# Mutating a nanobody against a Chitinophaga DUF2185 protein

Our target was the DUF2185 domain-containing protein from Chitinophaga.

Target sequence: MNSFNDPLNTAVFTTRFVIKDGELIHHVFHHEDDGAWEFTGATQAQDDKDYMVVALEEIIMRDATVMELSDLPLGEGAYRPSKDAPWQRFELENH

Starting nanobody, numbered sequentially along the chain: QVQLVESGGGLVQAGGSLRLSCAASRRHLIIGDMAWFRQAPGKEREFVAKIGWSDDSTTYGDSVKGRFTISRDKGKNTVYLQMDSLKPEDTAVYYCAAARRLYVDGSPEDYDYWGQGTQVTVSS

This is the structural model for those sequences.
Amino acid sequence: MNSFNDPLNTAVFTTRFVIKDGELIHHVFHHEDDGAWEFTGATQAQDDKDYMVVALEEIIMRDATVMELSDLPLGEGAYRPSKDAPWQRFELENH
Amino acid sequence: QVQLVESGGGLVQAGGSLRLSCAASRRHLIIGDMAWFRQAPGKEREFVAKIGWSDDSTTYGDSVKGRFTISRDKGKNTVYLQMDSLKPEDTAVYYCAAARRLYVDGSPEDYDYWGQGTQVTVSS
Repeated sequence: MNSFNDPLNTAVFTTRFVIKDGELIHHVFHHEDDGAWEFTGATQAQDDKDYMVVALEEIIMRDATVMELSDLPLGEGAYRPSKDAPWQRFELENH
Repeated sequence: QVQLVESGGGLVQAGGSLRLSCAASRRHLIIGDMAWFRQAPGKEREFVAKIGWSDDSTTYGDSVKGRFTISRDKGKNTVYLQMDSLKPEDTAVYYCAAARRLYVDGSPEDYDYWGQGTQVTVSS
């Protein structure tokens, strides 16, 4: 089993829809500019209040399948249409 | 690069109050726990206060408990330090610090971003 190189208490982005509403994590981003991880569901954030910051460990405890993405390089993202679907990796736009 | 910018320092008489602010210069920066430290000439940097991002928990150094209050505006990545009942011993350069991690301690090495500092001088 692969694990993230980041400490488990690393601050990561997510949304209130994942945390409070229990949405499945459908997207993962490993942003190039600051190395931040972001985990979001189907409902897109519309403004800053929709974003939440949590520990990486909280994401893993909610959905351990994100561990498959522990080697996702800077500047890449991953998507899946459902919990049982494989992650599909892609490059993020620069900037 | 990330820059933390402190403001609100100055000269105040003992018993007075000041409010410090610290804002991140970059909007999309991931910032977890934030803290204030201070350093008087010839002394080591001293922990003043920390606020947790996730739980808004606060921790204070023994010398400032009951007199200082840390708070923040999560929407602006801004932290504040309300300093009441100021004493000459509070004279120092006050530094804002931010971590990329949550639940960090009051150790300076836990923080990844630092401001330039703002001088607070308390006269008798």

Every structure and binding effect here was computed rather than measured.

## 1. G32L

We begin in the nanobody's CDR1 with G32L, where Gly32 only grazed target Ala11. The mutation was predicted to be severely damaging. No reliable pose emerged, so we can only suppose that leucine was too bulky for the neighbours it had in this sequence.

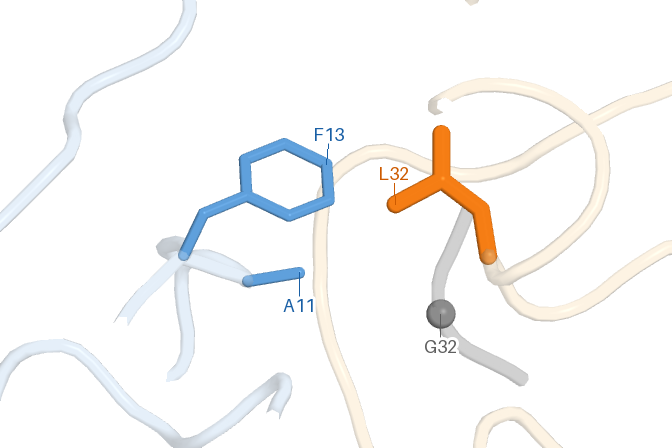
G32L is shown with the old residue in gray, the new in orange, and target Ala11 and Phe13 in blue. Each close-up shows one of several predicted models, with close polar atoms joined by dashes; the discussion ignores those that don't recur across predictions.

## 2. I30F, W53L, R100Y

Next came I30F, W53L and R100Y. Ile30 rested against target Ala11, Val12, Phe13 and Ala36. Trp53 lay against target Val53 and hydrogen-bonded to its backbone, while Arg100 bonded to the backbones of target Ala11 and Asp34.

The combination was expected to reduce affinity. With no dependable pose and three loops altered, no single mutation could be blamed.

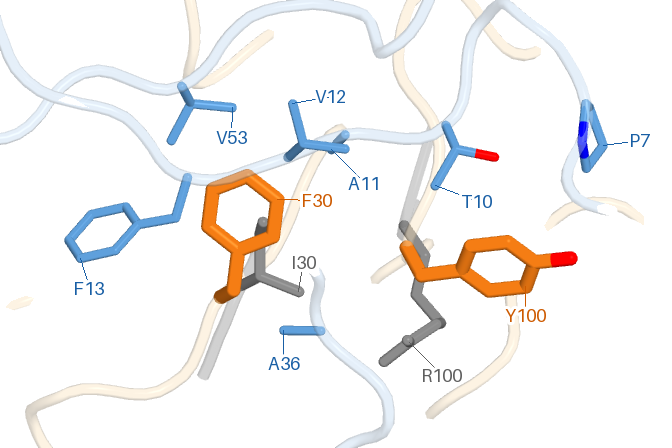
I30F and R100Y appear with target Ala11, Val12, Phe13 and Ala36.

## 3. P108E

What about P108E, at a CDR3 proline with no lasting target contact? It was predicted to be tolerated, without gain, and was not kept. Glutamate made no lasting contact either, which probably explained the indifference.

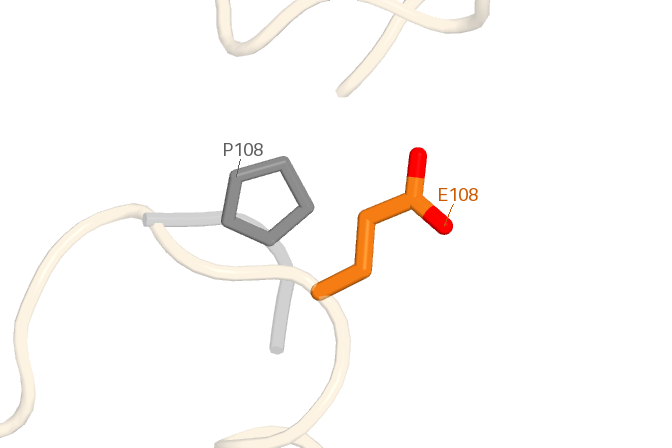
P108E is shown with no target residue close enough to draw.

## 4. I30L, S54L, R101T

I30L changed the residue on the target's hydrophobic patch around Phe13. S54L replaced a serine that brushed target Val53, and R101T an arginine lying along target Pro7, Asn9 and Thr10.

Together they were expected to reduce affinity sharply. The complex could not be modelled with confidence, leaving no contacts to explain the loss.

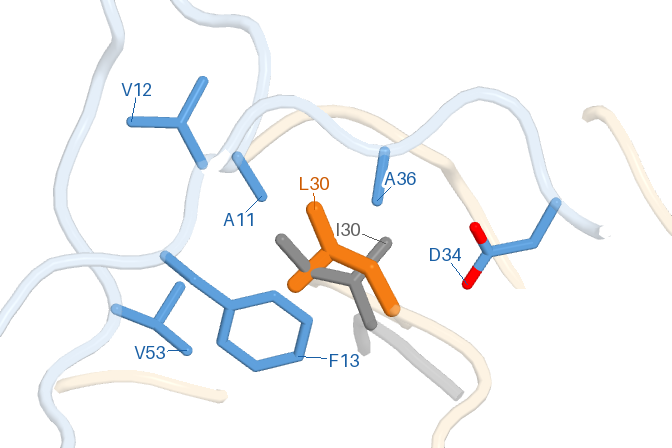
I30L is drawn with target Ala11, Val12, Phe13 and Ala36.

## 5. H28R

Back in CDR1, H28R replaced a histidine that lightly touched target Phe13 and Asp34. Predicted affinity was essentially unchanged, so the starting sequence remained the current lead. Yet Arg28 packed against target His31, hydrogen-bonded to it, and formed salt bridges with target Asp33 and Asp34. Notice that complementary contacts alone did not guarantee a gain.

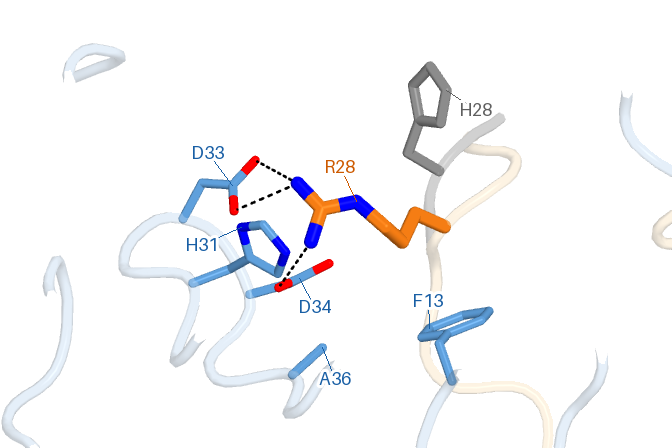
H28R is seen beside target Phe13, His31, Asp33 and Asp34.

## 6. R27N, I30L, Y103D

This design combined R27N, I30L and Y103D. Arg27 had no stable partner, Ile30 sat on the target's Phe13 patch, and Tyr103 skimmed target Ala55.

The set was predicted to be tolerated, and the current lead stayed. Leu30 kept isoleucine's contacts and added target Val53, while Asn27 and Asp103 held nothing steadily. That suggested the loss in design 4 owed more to S54L, R101T or the combination than to I30L alone.

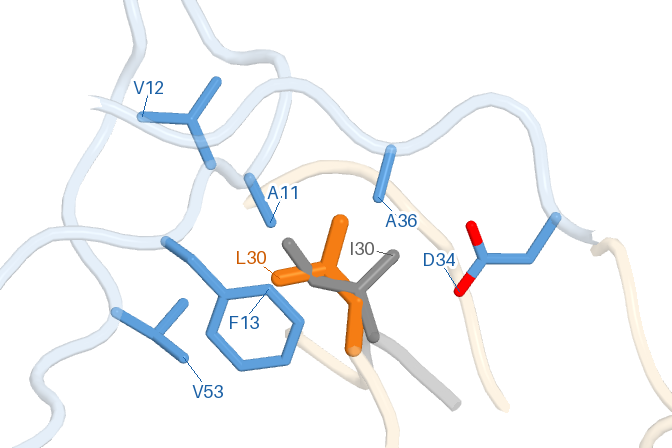
I30L appears among target Ala11, Val12, Phe13, Ala36 and Val53.

## 7. H28R, G32L, W53G

Now take H28R, G32L and W53G together. His28 and Gly32 had only glancing contacts, whereas Trp53 both packed and hydrogen-bonded at target Val53.

This design was predicted to be advantageous and became the current lead, carrying all three mutations forward. Arg28 lay against target Phe13 and His31 and paired with target Asp33 and Asp34. Leu32 met target Phe13, and Gly53 scarcely reached target Val53. Elsewhere in the nanobody, Ile30 lost most of its packing, but Ile31 gained target Phe13, Arg27 gained target Tyr51, and the Gly75 backbone bonded to target Asp48.

Recall that G32L alone fared very badly and H28R alone was neutral. Perhaps removing the tryptophan made room for the leucine and let CDR1 resettle, although no design isolated W53G.

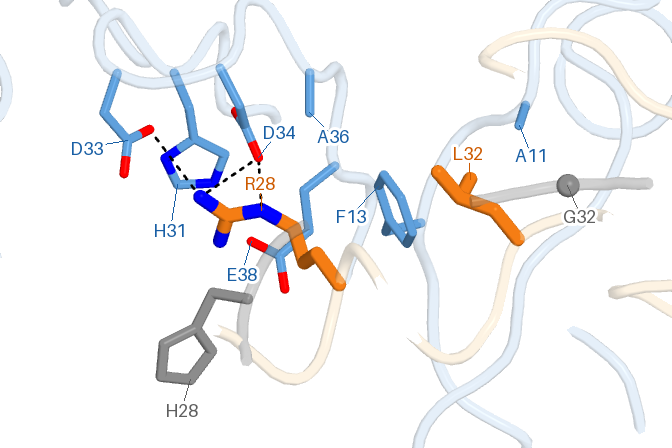
H28R and G32L are shown with target Ala11, Phe13, His31, Asp33 and Asp34.

## 8. R26W

In the current lead, Arg26 formed a salt bridge with target Asp33, and R26W put tryptophan there. The mutation was expected to reduce affinity. Trp26 packed against target Asp33 and Asp34 and hydrogen-bonded to the latter, but the bond from nanobody Gly75 to target Asp48 disappeared. A neutral ring was probably a poor substitute for positive charge beside two carboxylates.

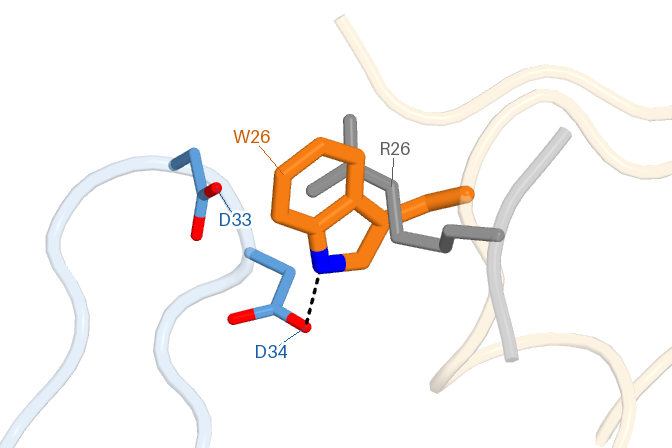
R26W is drawn next to target Asp33 and Asp34.

## 9. R101H

R101H altered a CDR3 arginine that now leaned on target Asn9. It was predicted to be damaging, even though His101 touched target Pro7 and Thr10 as well as Asn9. The contacts did not explain this, though losing positive charge near an acidic target may have mattered.

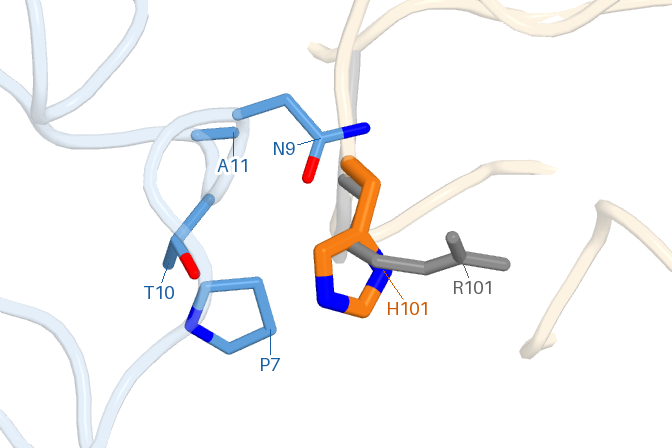
R101H appears with target Pro7, Asn9, Thr10 and Ala11.

## 10. R27N, G53L, L102E

Here the mutations were R27N, G53L and L102E. Arg27 rested on target Tyr51, and Gly53 grazed target Val53. Leu102 bonded through its backbone to target Asn9 and nestled among target Ala11, Val53, Val54 and Ala55.

Lower affinity was expected for this design. Glu102 kept the backbone bonds but lost the packing, Leu53 found no steady partner, and Asn27 hydrogen-bonded to target Asp48. The pose shifted, breaking the salt bridges from nanobody Arg26 and Arg28 to target Asp33. A carboxylate at a hydrophobic site was a plausible cause, but it was never tested alone.

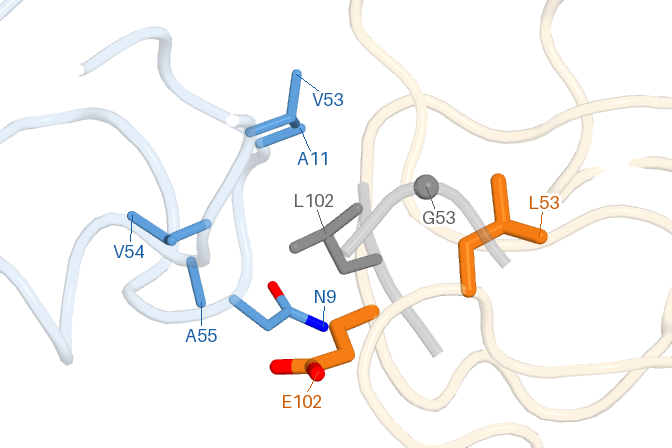
L102E and G53L are seen with target Asn9, Ala11, Val53, Val54 and Ala55.

## 11. S54R

In CDR2, S54R replaced the serine that just brushed target Val53. It was expected to enhance affinity, and this design became the current lead. Arg54 packed against target Val54 and formed a salt bridge with Glu58 on a target helix. Its long, charged side chain apparently reached partners that serine could not.

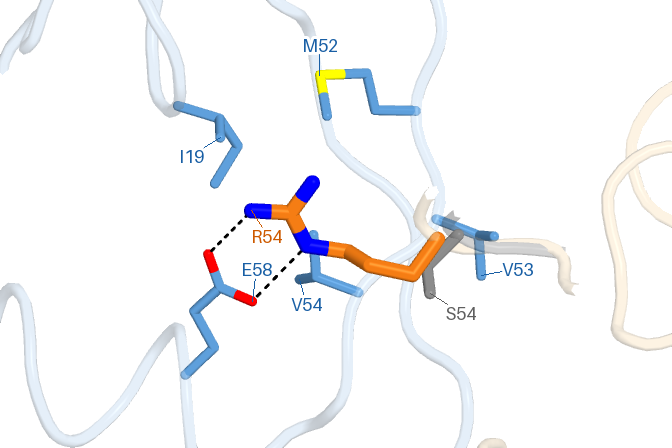
S54R is shown near target Val53, Val54 and Glu58.

## 12. R54K

R54K then put lysine in place of that arginine, at its contacts with target Val54 and Glu58. The swap was predicted to be damaging. Lys54 preserved the salt bridge but lost the packing, suggesting that arginine's reach and flat guanidinium group contributed something beyond charge.

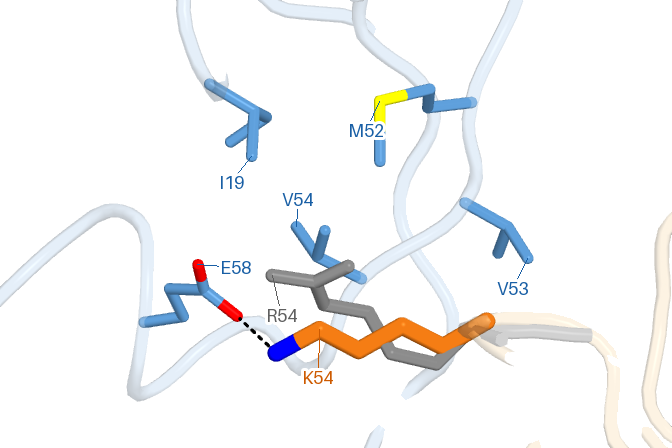
R54K is drawn with target Val53, Val54 and Glu58.

## 13. R28W, I31V, R101K

Consider R28W, I31V and R101K. Arg28 engaged target Phe13, His31, Asp33 and Asp34; Ile31 touched target Phe13 and Val53; and Arg101 lay against target Pro7 and Asn9.

These mutations were expected to reduce affinity. Trp28 packed against target Phe13 and Asp34 without salt bridges, Val31 kept isoleucine's partners, and Lys101 retained only target Asn9. Nanobody Arg27 moved from target Tyr51 to Asp48, while nanobody Leu32 and Gly75 lost contacts. The missing salt bridges at position 28 may have contributed, but the effects could not be separated.

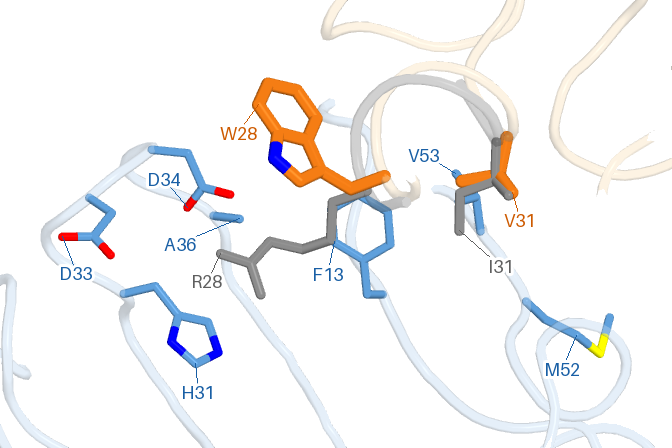
R28W and I31V appear with target Phe13, His31, Asp33, Asp34 and Val53.

## 14. I31Y

I31Y changed only the isoleucine against target Phe13 and Val53. Predicted to be advantageous, it was carried into the current lead. Tyr31 kept both partners, added target Tyr51 and hydrogen-bonded to the backbone of target Asp48, although nanobody Leu32 lost its packing against Phe13. The ring probably covered more hydrophobic surface while placing its hydroxyl near a polar partner.

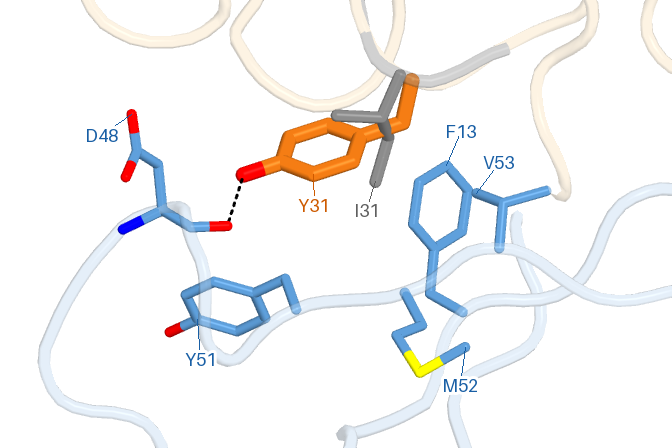
I31Y is shown among target Phe13, Asp48, Tyr51 and Val53.

## 15. R26V, R27V, R100W

R26V, R27V and R100W replaced three arginines. By now Arg26 only skimmed target Asp33, and Arg27 brushed target Asp47, Asp48 and Tyr51. Arg100 shared a backbone hydrogen bond with target Ala11.

The trio was predicted to be damaging. Neither valine made lasting contact, while Trp100 kept the backbone bond and added packing against target Phe13, Asp34 and Ala36. Losing three positive charges near an acidic surface may have outweighed that packing.

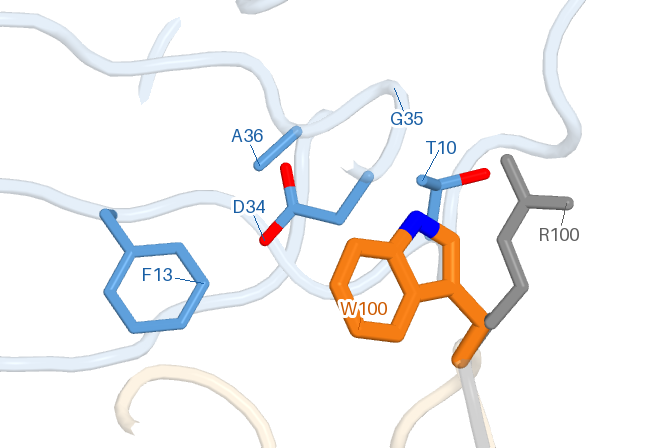
R100W is drawn with target Phe13, Asp34, Gly35 and Ala36.

## 16. L32Q, G53S, Y103M

L32Q, G53S and Y103M each altered a light contact: Leu32 with target Ala11 and Phe13, Gly53 with target Val53, and Tyr103 with target Ala55.

This design was expected to reduce affinity greatly. Gln32 still made only glancing contact, Ser53 packed against target Val53, and Met103 had no stable partner. Meanwhile, nanobody Tyr31 lost its packing against target Tyr51 and Val53, and its hydrogen bond to target Asp48 no longer involved that residue's backbone. The mutations may therefore have acted indirectly, by displacing Tyr31.

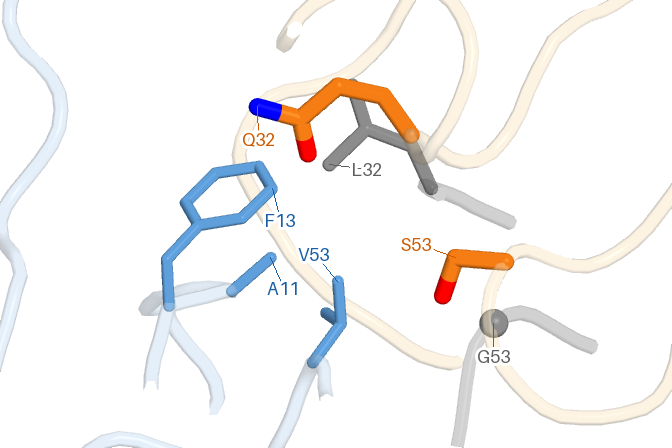
L32Q and G53S appear beside target Ala11, Phe13 and Val53.

## What the predictions favored

The best design overall was design 14, carrying H28R, I31Y, G32L, W53G and S54R. Together, these were expected to enhance affinity greatly over the start, and the interface was modelled with confidence.

Final sequence: QVQLVESGGGLVQAGGSLRLSCAASRRRLIYLDMAWFRQAPGKEREFVAKIGGRDDSTTYGDSVKGRFTISRDKGKNTVYLQMDSLKPEDTAVYYCAAARRLYVDGSPEDYDYWGQGTQVTVSS

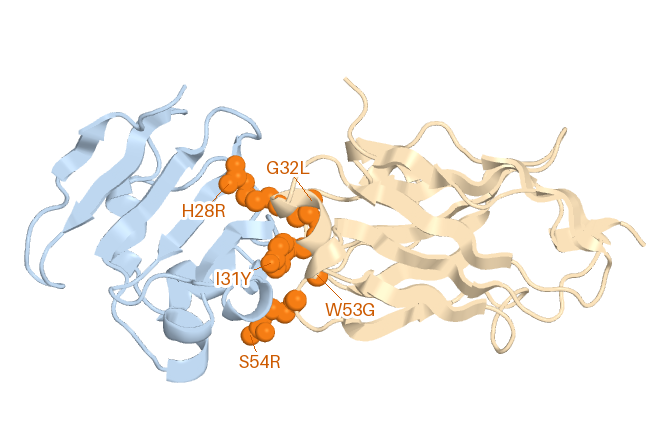
The final complex shows the target in pale blue and the nanobody in pale orange, with side chains that differ from the start as orange spheres.

So what did this target want? The predictions favored arginines that combined salt bridges with packing: Arg28 at target Phe13, His31, Asp33 and Asp34, and Arg54 at target Val54 and Glu58. They also favored a hydrogen-bonding aromatic, Tyr31, spanning target Phe13, Tyr51 and Val53 and reaching Asp48, which the nanobody's framework Lys74 and Gly75 also touched. Arg28, Leu32 and Gly53 were favored as a set.

In CDR3, the favored interface kept backbone bonds from Arg100 to target Ala11 and from Leu102 to target Asn9. Arg101 lay against target Pro7 and Asn9, and hydrophobic Leu102 against target Ala11, Val53, Val54 and Ala55.

Single mutations argued against tryptophan at nanobody position 26, lysine at 54, histidine at 101, and leucine at 32 in the starting sequence. Combined mutations argued, less directly, against placing a charge at 102, disturbing Tyr31, or trading arginines near this acidic surface for hydrophobic residues.